Nanobody substitutions against a Rhodococcus TfoX N-terminal domain protein

The surface covered by this nanobody is a set of strands and neighboring loops on a TfoX N-terminal domain-containing protein from an unclassified Rhodococcus. It mixes methionines and aromatic rings with charged side chains. All structures and changes in binding described here come from computational prediction, with no laboratory measurement.

Target sequence: MAYDELLADRVRDILTDQESLREHKMFGGLAFLVRDKMVVCVGTGSRALLVRVDGVREPEYLQREGAHHAVMGRDRSMGEGWITVDADALANDTALEFWVAAALAYNASRAG

Starting nanobody: EVQLVESGGGLVQAGGSLRLSCVASGITIKNDFMAWYRQPPGNERDWVATIFRDMTYYADSVKGRFTVSRDNAKNTLYLQMNSLEPEDTATYYCWDMDNYIWGQGTLVTVSS

Here is the predicted structure of the unmutated complex.
């Protein structure tokens, strides 16, 4: 597997009680979807987690340790609401739970 | 009803080329995360390529040989497959992540 399986297990545990949880390999990583929309994607490198969040709150989120605007290739921004989080910043469960909760909050605002 | 319909599959000799189409109806795909997957006979469905806006990603096994693109005027996703090898034999599926819709698939058979 190209993605961090241990991190994926931790994400799965946090999401276990979400309705309509799905997993799909994507980007060489593992995407988690709730109600058919992506919440996070577990990757393969030091940018370990891709998180889909509310773009209005993105400046607040970017103040957190290890958070960056998501980019593709050398410097192609994925746009508002796409954040990557460094693997080192996800070492404790509280940090991981924060990011998953942020993704779920945005996912809930997109419901319906 | 939202539908994705793949076409363009068929039998081709190794070294040949094919272009697959995925026509969307009931939705506009121009800003969606779209992907191609393939399922070789007797195997699991594997990720092939992703397009989001004008950004593209490829699995290592197809990089340099396959090109994903989108024609917004025709509401169609394409997969250009060059330098085909017998290992590329599979049913190819398009997927819209934003709407969580799969196409029915189109069979590609590459003969030596």
């Amino acid at each position: 597997m190209a993605y961090d399986e241990l991190l994926a297990d931790r994400v799965r545990d946090i999401l276990t009680d979400q309705e309509s949880l799905r997993e799909h390999k994507m980007f060489g990583g593992l995407a988690f979807l709730v109600r058919d929309k992506m919440v996070v994607c577990v990757g393969t490198g030091s940018r370990a987690l891709l998180v889909r969040v509310d773009g209005v709150r993105e400046p607040e989120y970017l103040q957190r340790e290890g958070a960056h605007h998501a980019v593709m290739g050398r410097d192609r921004s994925m746009g508002e609401g796409w954040i990557t989080v460094d693997a080192d910043a996800l070492a404790n469960d509280t940090a991981l739970e924060f990011w998953v909760a942020a993704a779920l909050a945005y996912n809930a605002s997109r419901a319906g | 009803e939202v539908q994705l319909v793949e076409s363009g599959g068929g039998l081709v000799q190794a070294g040949g080329s094919l272009r697959l189409s995925c026509v969307a109806s009931g939705i506009t795909i121009k800003n969606d995360f779209m992907a191609w997957y393939r399922q070789p006979p007797g195997n699991e469905r594997d990720w092939v390529a992703t397009i989001f806006r004008d950004m593209t990603y490829y699995a290592d096994s197809v990089k340099g040989r396959f090109t994903v693109s989108r024609d917004n005027a025709k509401n169609t996703l394409y997969l250009q497959m060059n330098s085909l090898e017998p290992e590329d034999t599979a049913t190819y599926y398009c997927w819209d992540m934003d709407n969580y819709i799969w196409g029915q698939g189109t069979l590609v058979t590459v003969s030596s």

Numbering runs sequentially along each chain and follows no antibody scheme. Substitutions are always in the binder, and each candidate is compared with the parent sequence, the best design up to that point.

In the starting model, the binder's CDR1 and framework lie against target residues Lys25 to Phe27. CDR2 meets the target loop spanning Met72 to Met78, while CDR3 covers the stretch from Arg22 to Met38.

The first candidate, p.Phe52Trp in CDR2, ranks far worse. The original phenylalanine rests on target Met78, whereas the tryptophan version cannot be placed with confidence. The larger double ring may not fit.

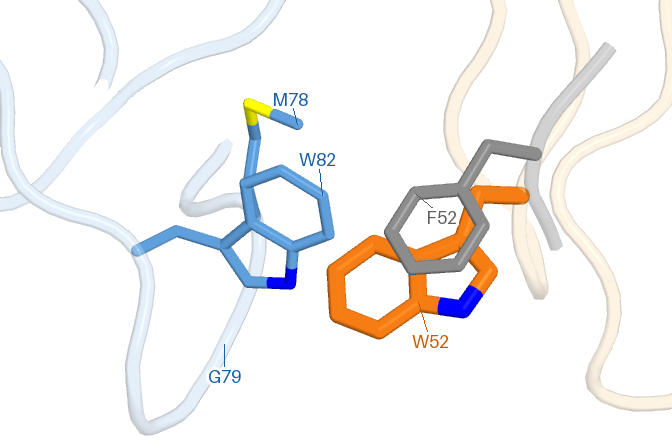
The p.Phe52Trp site with target Met78, Gly79 and Trp82, showing the old side chain in gray, the new in orange and target residues in blue. Only one of the repeated predictions is pictured each time, with dashes for its possible hydrogen bonds; a bond that most other predictions lack is treated as absent in the text.

With p.Phe52Leu, predicted binding is weaker. Leucine is still hydrophobic, but no reliable pose emerges, suggesting that a branched side chain is a poor replacement for the flat ring against target Met78.

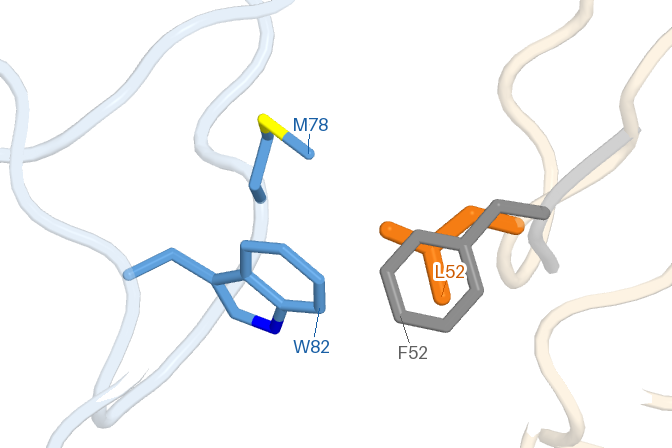
Close-up of p.Phe52Leu with target Met78 and Trp82.

In CDR3, p.Trp95Met is disfavored by the calculation. Tryptophan spans target His24, Met26 and Leu33, and methionine leaves the binding mode uncertain. A thin, flexible chain probably cannot cover these strand residues as a broad ring does.

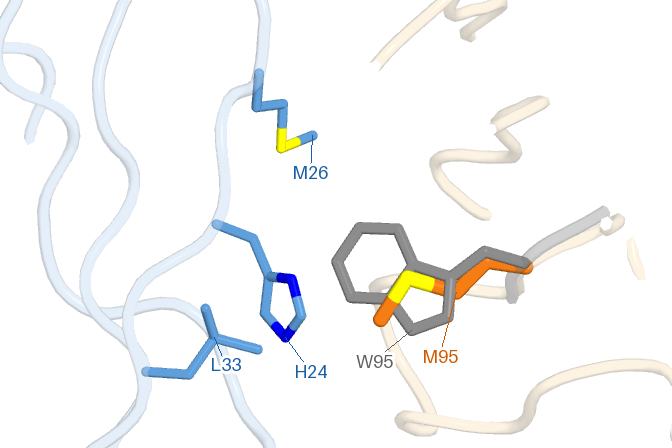
Close-up of p.Trp95Met with target His24, Met26 and Leu33.

Combining p.Tyr57Ser in CDR2 with p.Asp98Glu in CDR3 gives a candidate that ranks better. Serine keeps tyrosine's contact with target Met72 but gives up its packing on Phe27. Glutamate retains the backbone hydrogen bond to target Lys37 and, being one carbon longer, reaches target Arg52 and Arg110 to form salt bridges. Binder Trp95 and Met97 lose their packing on target His24 and Met26, respectively. The charge pairing is a plausible source of the gain, although neither substitution is tested alone. Both enter the parent sequence.

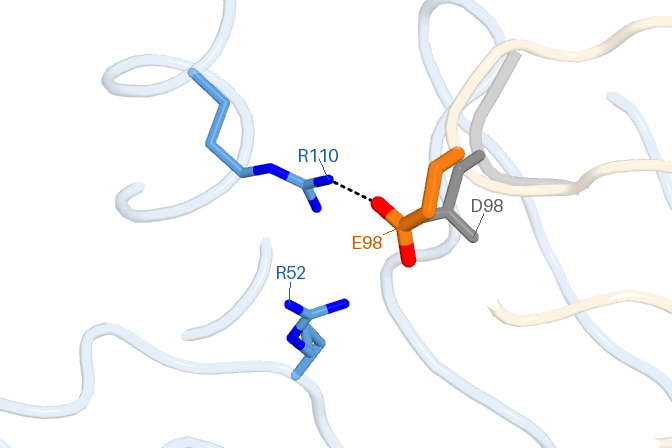
Close-up of p.Asp98Glu with target Arg52 and Arg110.

The CDR3 pair p.Met97Tyr and p.Tyr100Thr ranks much worse. In the parent sequence, Met97 touches target Trp82, while Tyr100 hydrogen bonds to target Arg22 and His24 and lies against them, Leu33 and Asp36. The candidate has no dependable pose, and either change could be responsible.

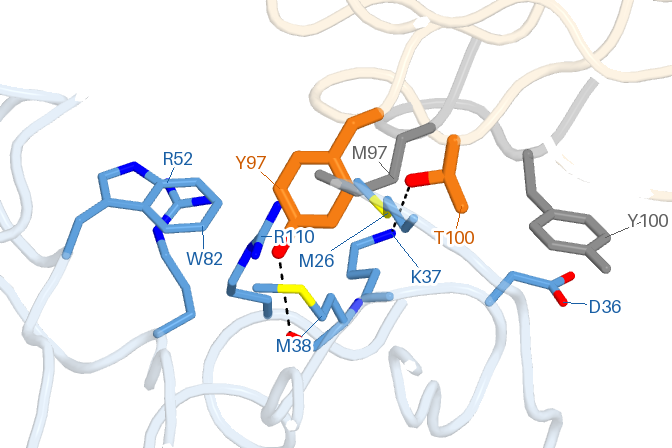
The p.Met97Tyr and p.Tyr100Thr sites with target residues including Asp36, Lys37, Met38 and Trp82.

Predicted binding is much weaker with p.Phe52Val. The phenylalanine now contacts both Met78 and Trp82 of the target. Valine is probably too short to bridge them, and the modelled complex becomes uncertain.

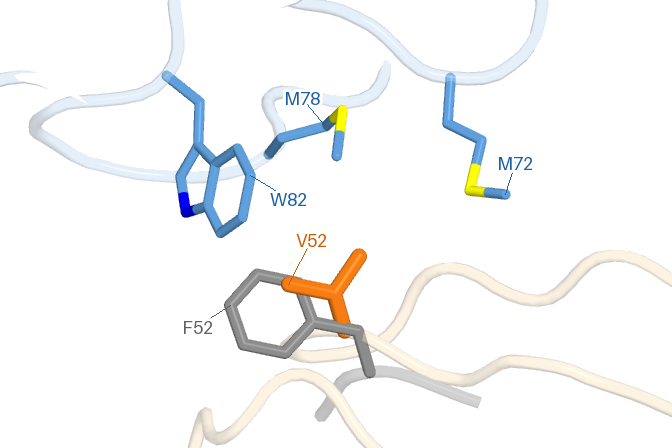
Close-up of p.Phe52Val with target Met72, Met78 and Trp82.

At the same position, p.Phe52Tyr leaves the ranking essentially unchanged. Tyrosine preserves both contacts and adds a hydrogen bond to target Trp82, while binder Trp95 regains target His24. The site appears to prefer a single aromatic ring, with no evident benefit from the hydroxyl. Phe52 stays.

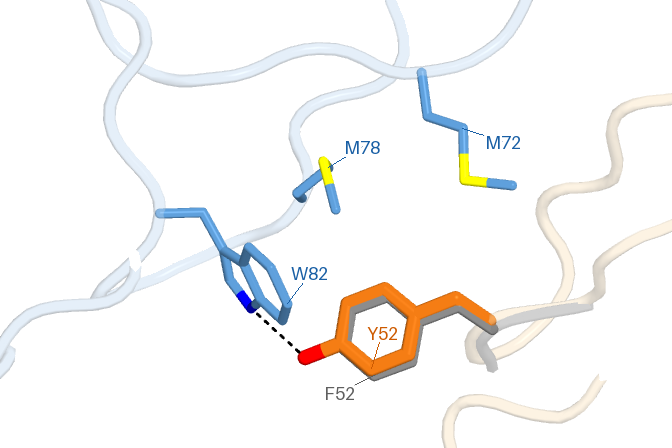
Close-up of p.Phe52Tyr with target Met72, Met78 and Trp82.

The neighboring p.Arg53Trp is strongly disfavored by the calculation. Arginine only grazes target Met78 and Gly79, so lost contacts hardly explain why the variant lacks a credible pose. A bulky indole may crowd this loop.

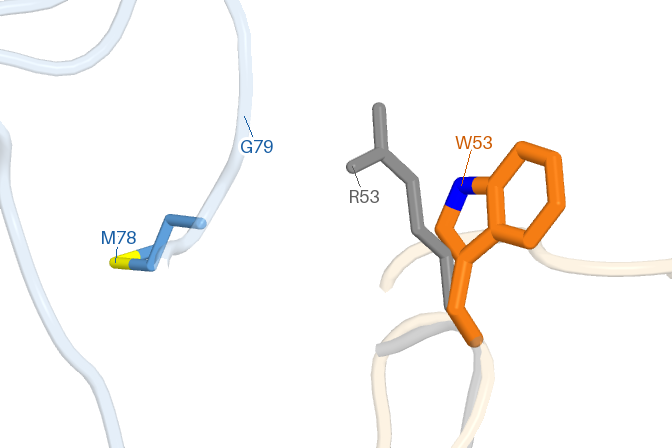
The p.Arg53Trp variant laid onto the parent pose, with target Met78 and Gly79.

Further along CDR2, p.Thr56Gly ranks about the same and is not retained. Threonine brushes target Met72 and Gly73, and glycine still skims Met72. Nearby packing shifts in both directions, and the threonine side chain seems to contribute little.

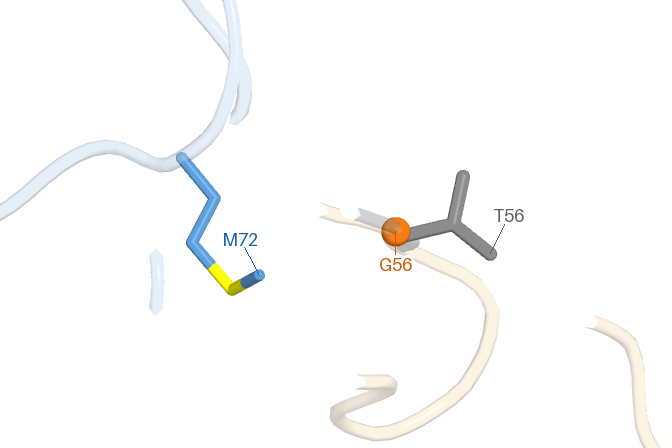
Close-up of p.Thr56Gly with target Met72.

On its own, p.Tyr100Val makes predicted binding much weaker. Valine has neither a hydroxyl for hydrogen bonding near target Arg22 and His24 nor a ring to extend across Leu33 and Asp36. No trustworthy pose results, consistent with Tyr100 acting as an anchor.

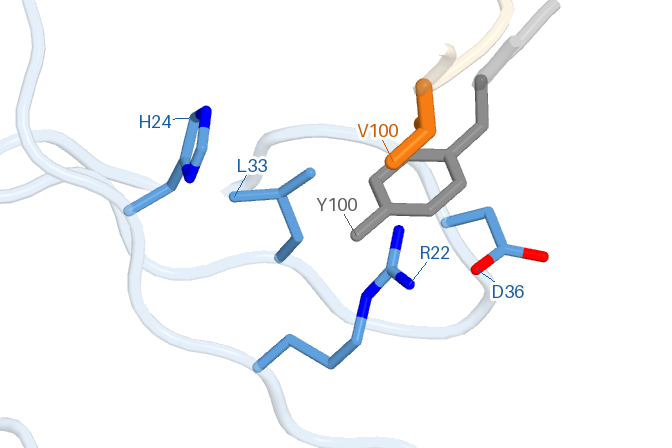
Close-up of p.Tyr100Val with target Arg22, His24, Leu33 and Asp36.

In CDR1, p.Phe33Gln ranks far worse. Phenylalanine sits against target Met26, Phe27 and Trp82, and with glutamine the binder's placement is unresolved. Burying a polar amide in this nonpolar patch is likely to be costly.

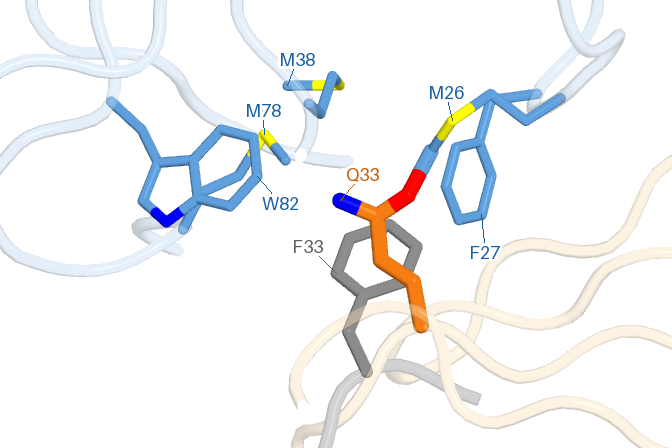
Close-up of p.Phe33Gln with target residues including Met26, Phe27 and Trp82.

The calculation favors p.Met97Glu in CDR3. In place of methionine's contact with target Trp82, glutamate lies along target Lys37, hydrogen bonds to the Met38 backbone and forms salt bridges with Arg52 and Arg110. Binder Phe33 and Trp95 gain packing, while CDR2 loses some contacts, including the salt bridge from Asp54 to target Arg76. Matching the arginines' positive charge apparently outweighs those losses, and Glu97 joins the parent sequence.

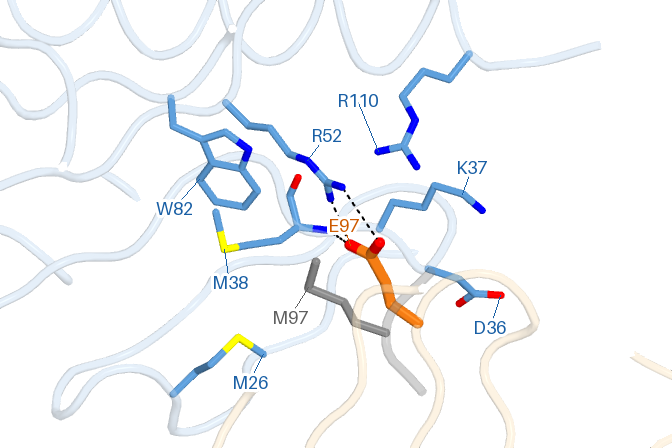
Close-up of p.Met97Glu with target residues including Lys37, Met38, Arg52 and Arg110.

With p.Asp54Glu in CDR2, the candidate ranks much worse. Aspartate has no persistent target contact at this stage, yet glutamate yields no convincing pose. The contacts do not explain this, though the shorter side chain might support the CDR2 turn.

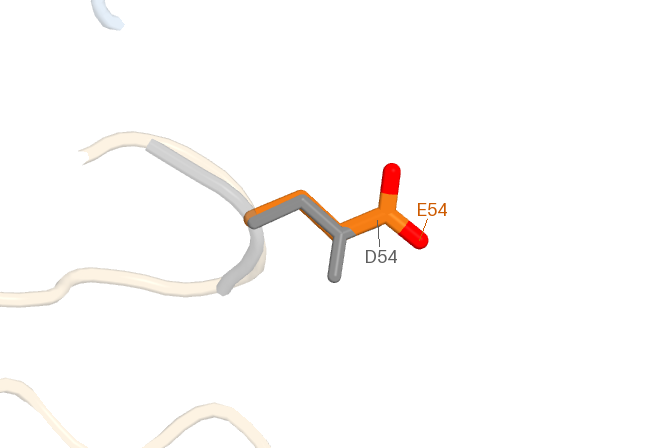
The p.Asp54Glu variant laid onto the parent pose, with no target residue close enough to be drawn.

Predicted binding is stronger with p.Phe33Leu. Phenylalanine touches target Met26, Phe27, Met38 and Trp82, whereas leucine keeps only Met26, and a salt bridge between binder Glu44 and target Lys25 also disappears. These losses do not account for the gain. Given the glutamine result, a smaller side chain that remains nonpolar may simply sit more comfortably. Leucine is carried forward.

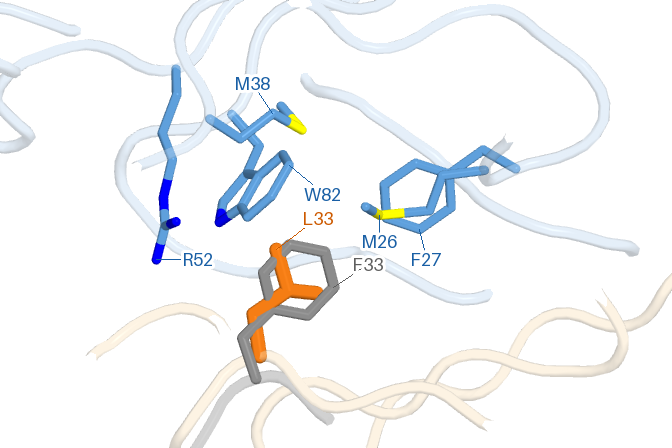
Close-up of p.Phe33Leu with target residues including Met26, Phe27, Met38 and Trp82.

The candidate carrying p.Glu97Tyr is heavily disfavored. Tyrosine keeps the contact with target Lys37 and the hydrogen bond to the Met38 backbone, but cannot form salt bridges with Arg52 and Arg110. Binder Glu98 also loses target Arg110, and Tyr100 loses its hydrogen bond to target His24. This supports the inference that position 97 needs negative charge more than bulk.

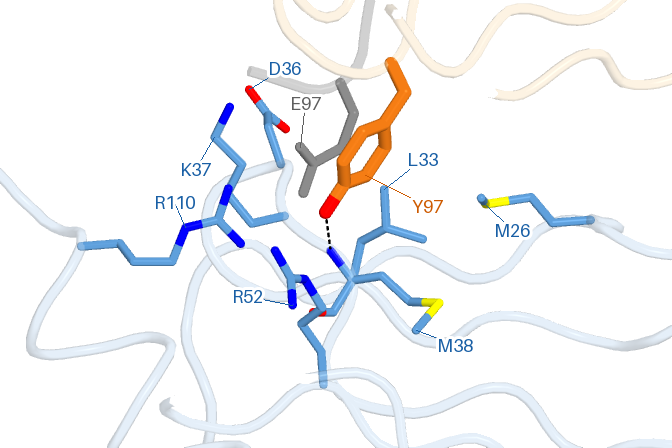
Close-up of p.Glu97Tyr with target residues including Lys37, Met38, Arg52 and Arg110.

In CDR2, p.Arg53Pro makes no appreciable difference to predicted binding. Arginine's glancing contacts with target Met78, Gly79 and Glu80 vanish, and binder Leu33 picks up target Trp82. Arginine therefore looks dispensable, which suggests that tryptophan's problem is its size or shape. The parent sequence is unchanged.

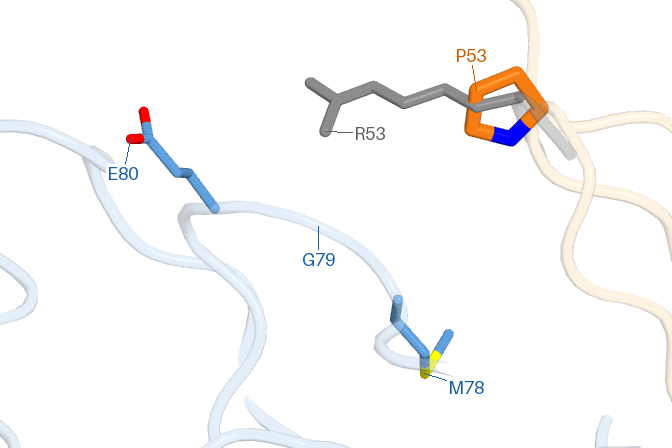
Close-up of p.Arg53Pro with target Met78, Gly79 and Glu80.

Together, p.Leu33Met and p.Tyr100Ser rank far worse. Methionine contacts target Phe27 and Trp82 instead of Met26. Serine reaches only target Asp36, hydrogen bonding to its backbone and leaving Arg22, His24 and Leu33 without the tyrosine. The salt bridge from binder Asp46 to target Lys25 is also lost. The earlier valine result makes position 100 the likelier cause, but methionine's share is unknown.

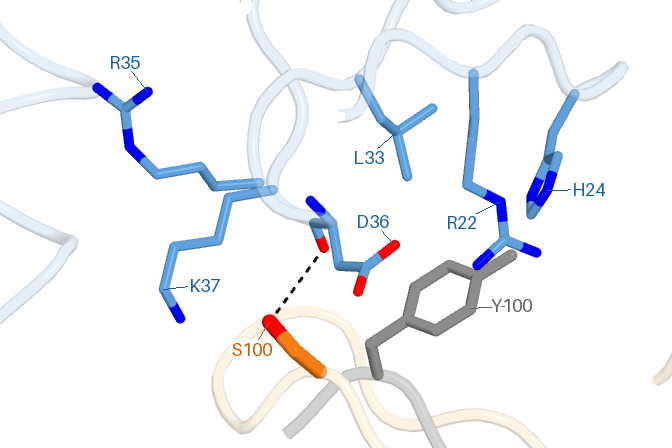
Close-up of p.Tyr100Ser with target residues including Arg22, His24, Leu33 and Asp36.

The ranking holds about level with p.Ser57Asn. Asparagine packs against target Phe27 and Met72, which serine only skims, but the closer contact brings no clear predicted benefit. Ser57 remains.

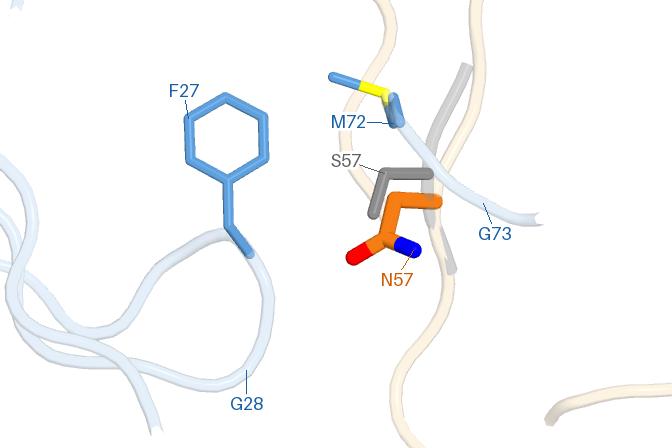
Close-up of p.Ser57Asn with target residues including Phe27 and Met72.

The best design overall carries p.Phe33Leu, p.Tyr57Ser, p.Met97Glu and p.Asp98Glu. It ranks far better than the starting nanobody, and its interface is predicted with confidence.

Final nanobody: EVQLVESGGGLVQAGGSLRLSCVASGITIKNDLMAWYRQPPGNERDWVATIFRDMTSYADSVKGRFTVSRDNAKNTLYLQMNSLEPEDTATYYCWDEENYIWGQGTLVTVSS

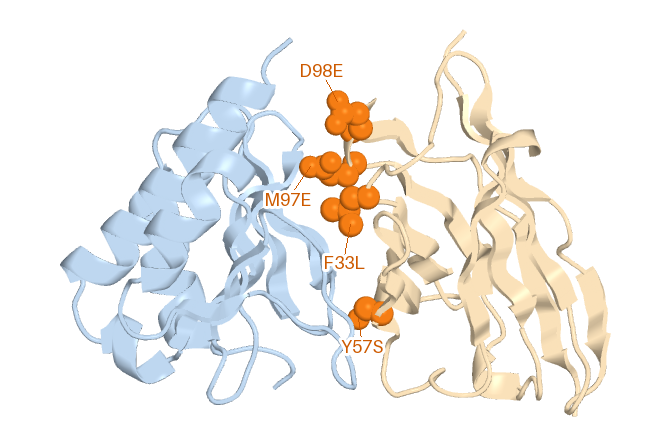
The final complex, with the target in pale blue, the binder in pale orange and side chains that differ from the start as orange spheres.

Against this target, the predictions favor a CDR3 that combines acidic and aromatic side chains. Binder Glu97 pairs with target Arg52 and Arg110, with Glu98 also reaching Arg110. Binder Trp95 covers target His24, Met26 and Leu33, and Tyr100 adds packing and hydrogen bonds at target Arg22 and His24. Outside CDR3, the preferred residues are a moderately sized nonpolar leucine at binder position 33, against target Met26, and phenylalanine or tyrosine at binder position 52, against target Trp82. Binder Tyr37, Asp46, Trp47, Thr50 and Met55 also meet the target around Lys25 to Phe27, but are untested.

The calculation disfavors removing the rings at binder positions 95 and 100, losing the charge at 97, placing a polar amide at 33, and using tryptophan or branched aliphatic residues at 52. Positions 53, 56 and 57 tolerate some change without predicted gain, although tryptophan at 53 is best avoided. Asp54 is worth keeping even though it makes no steady contact with the target.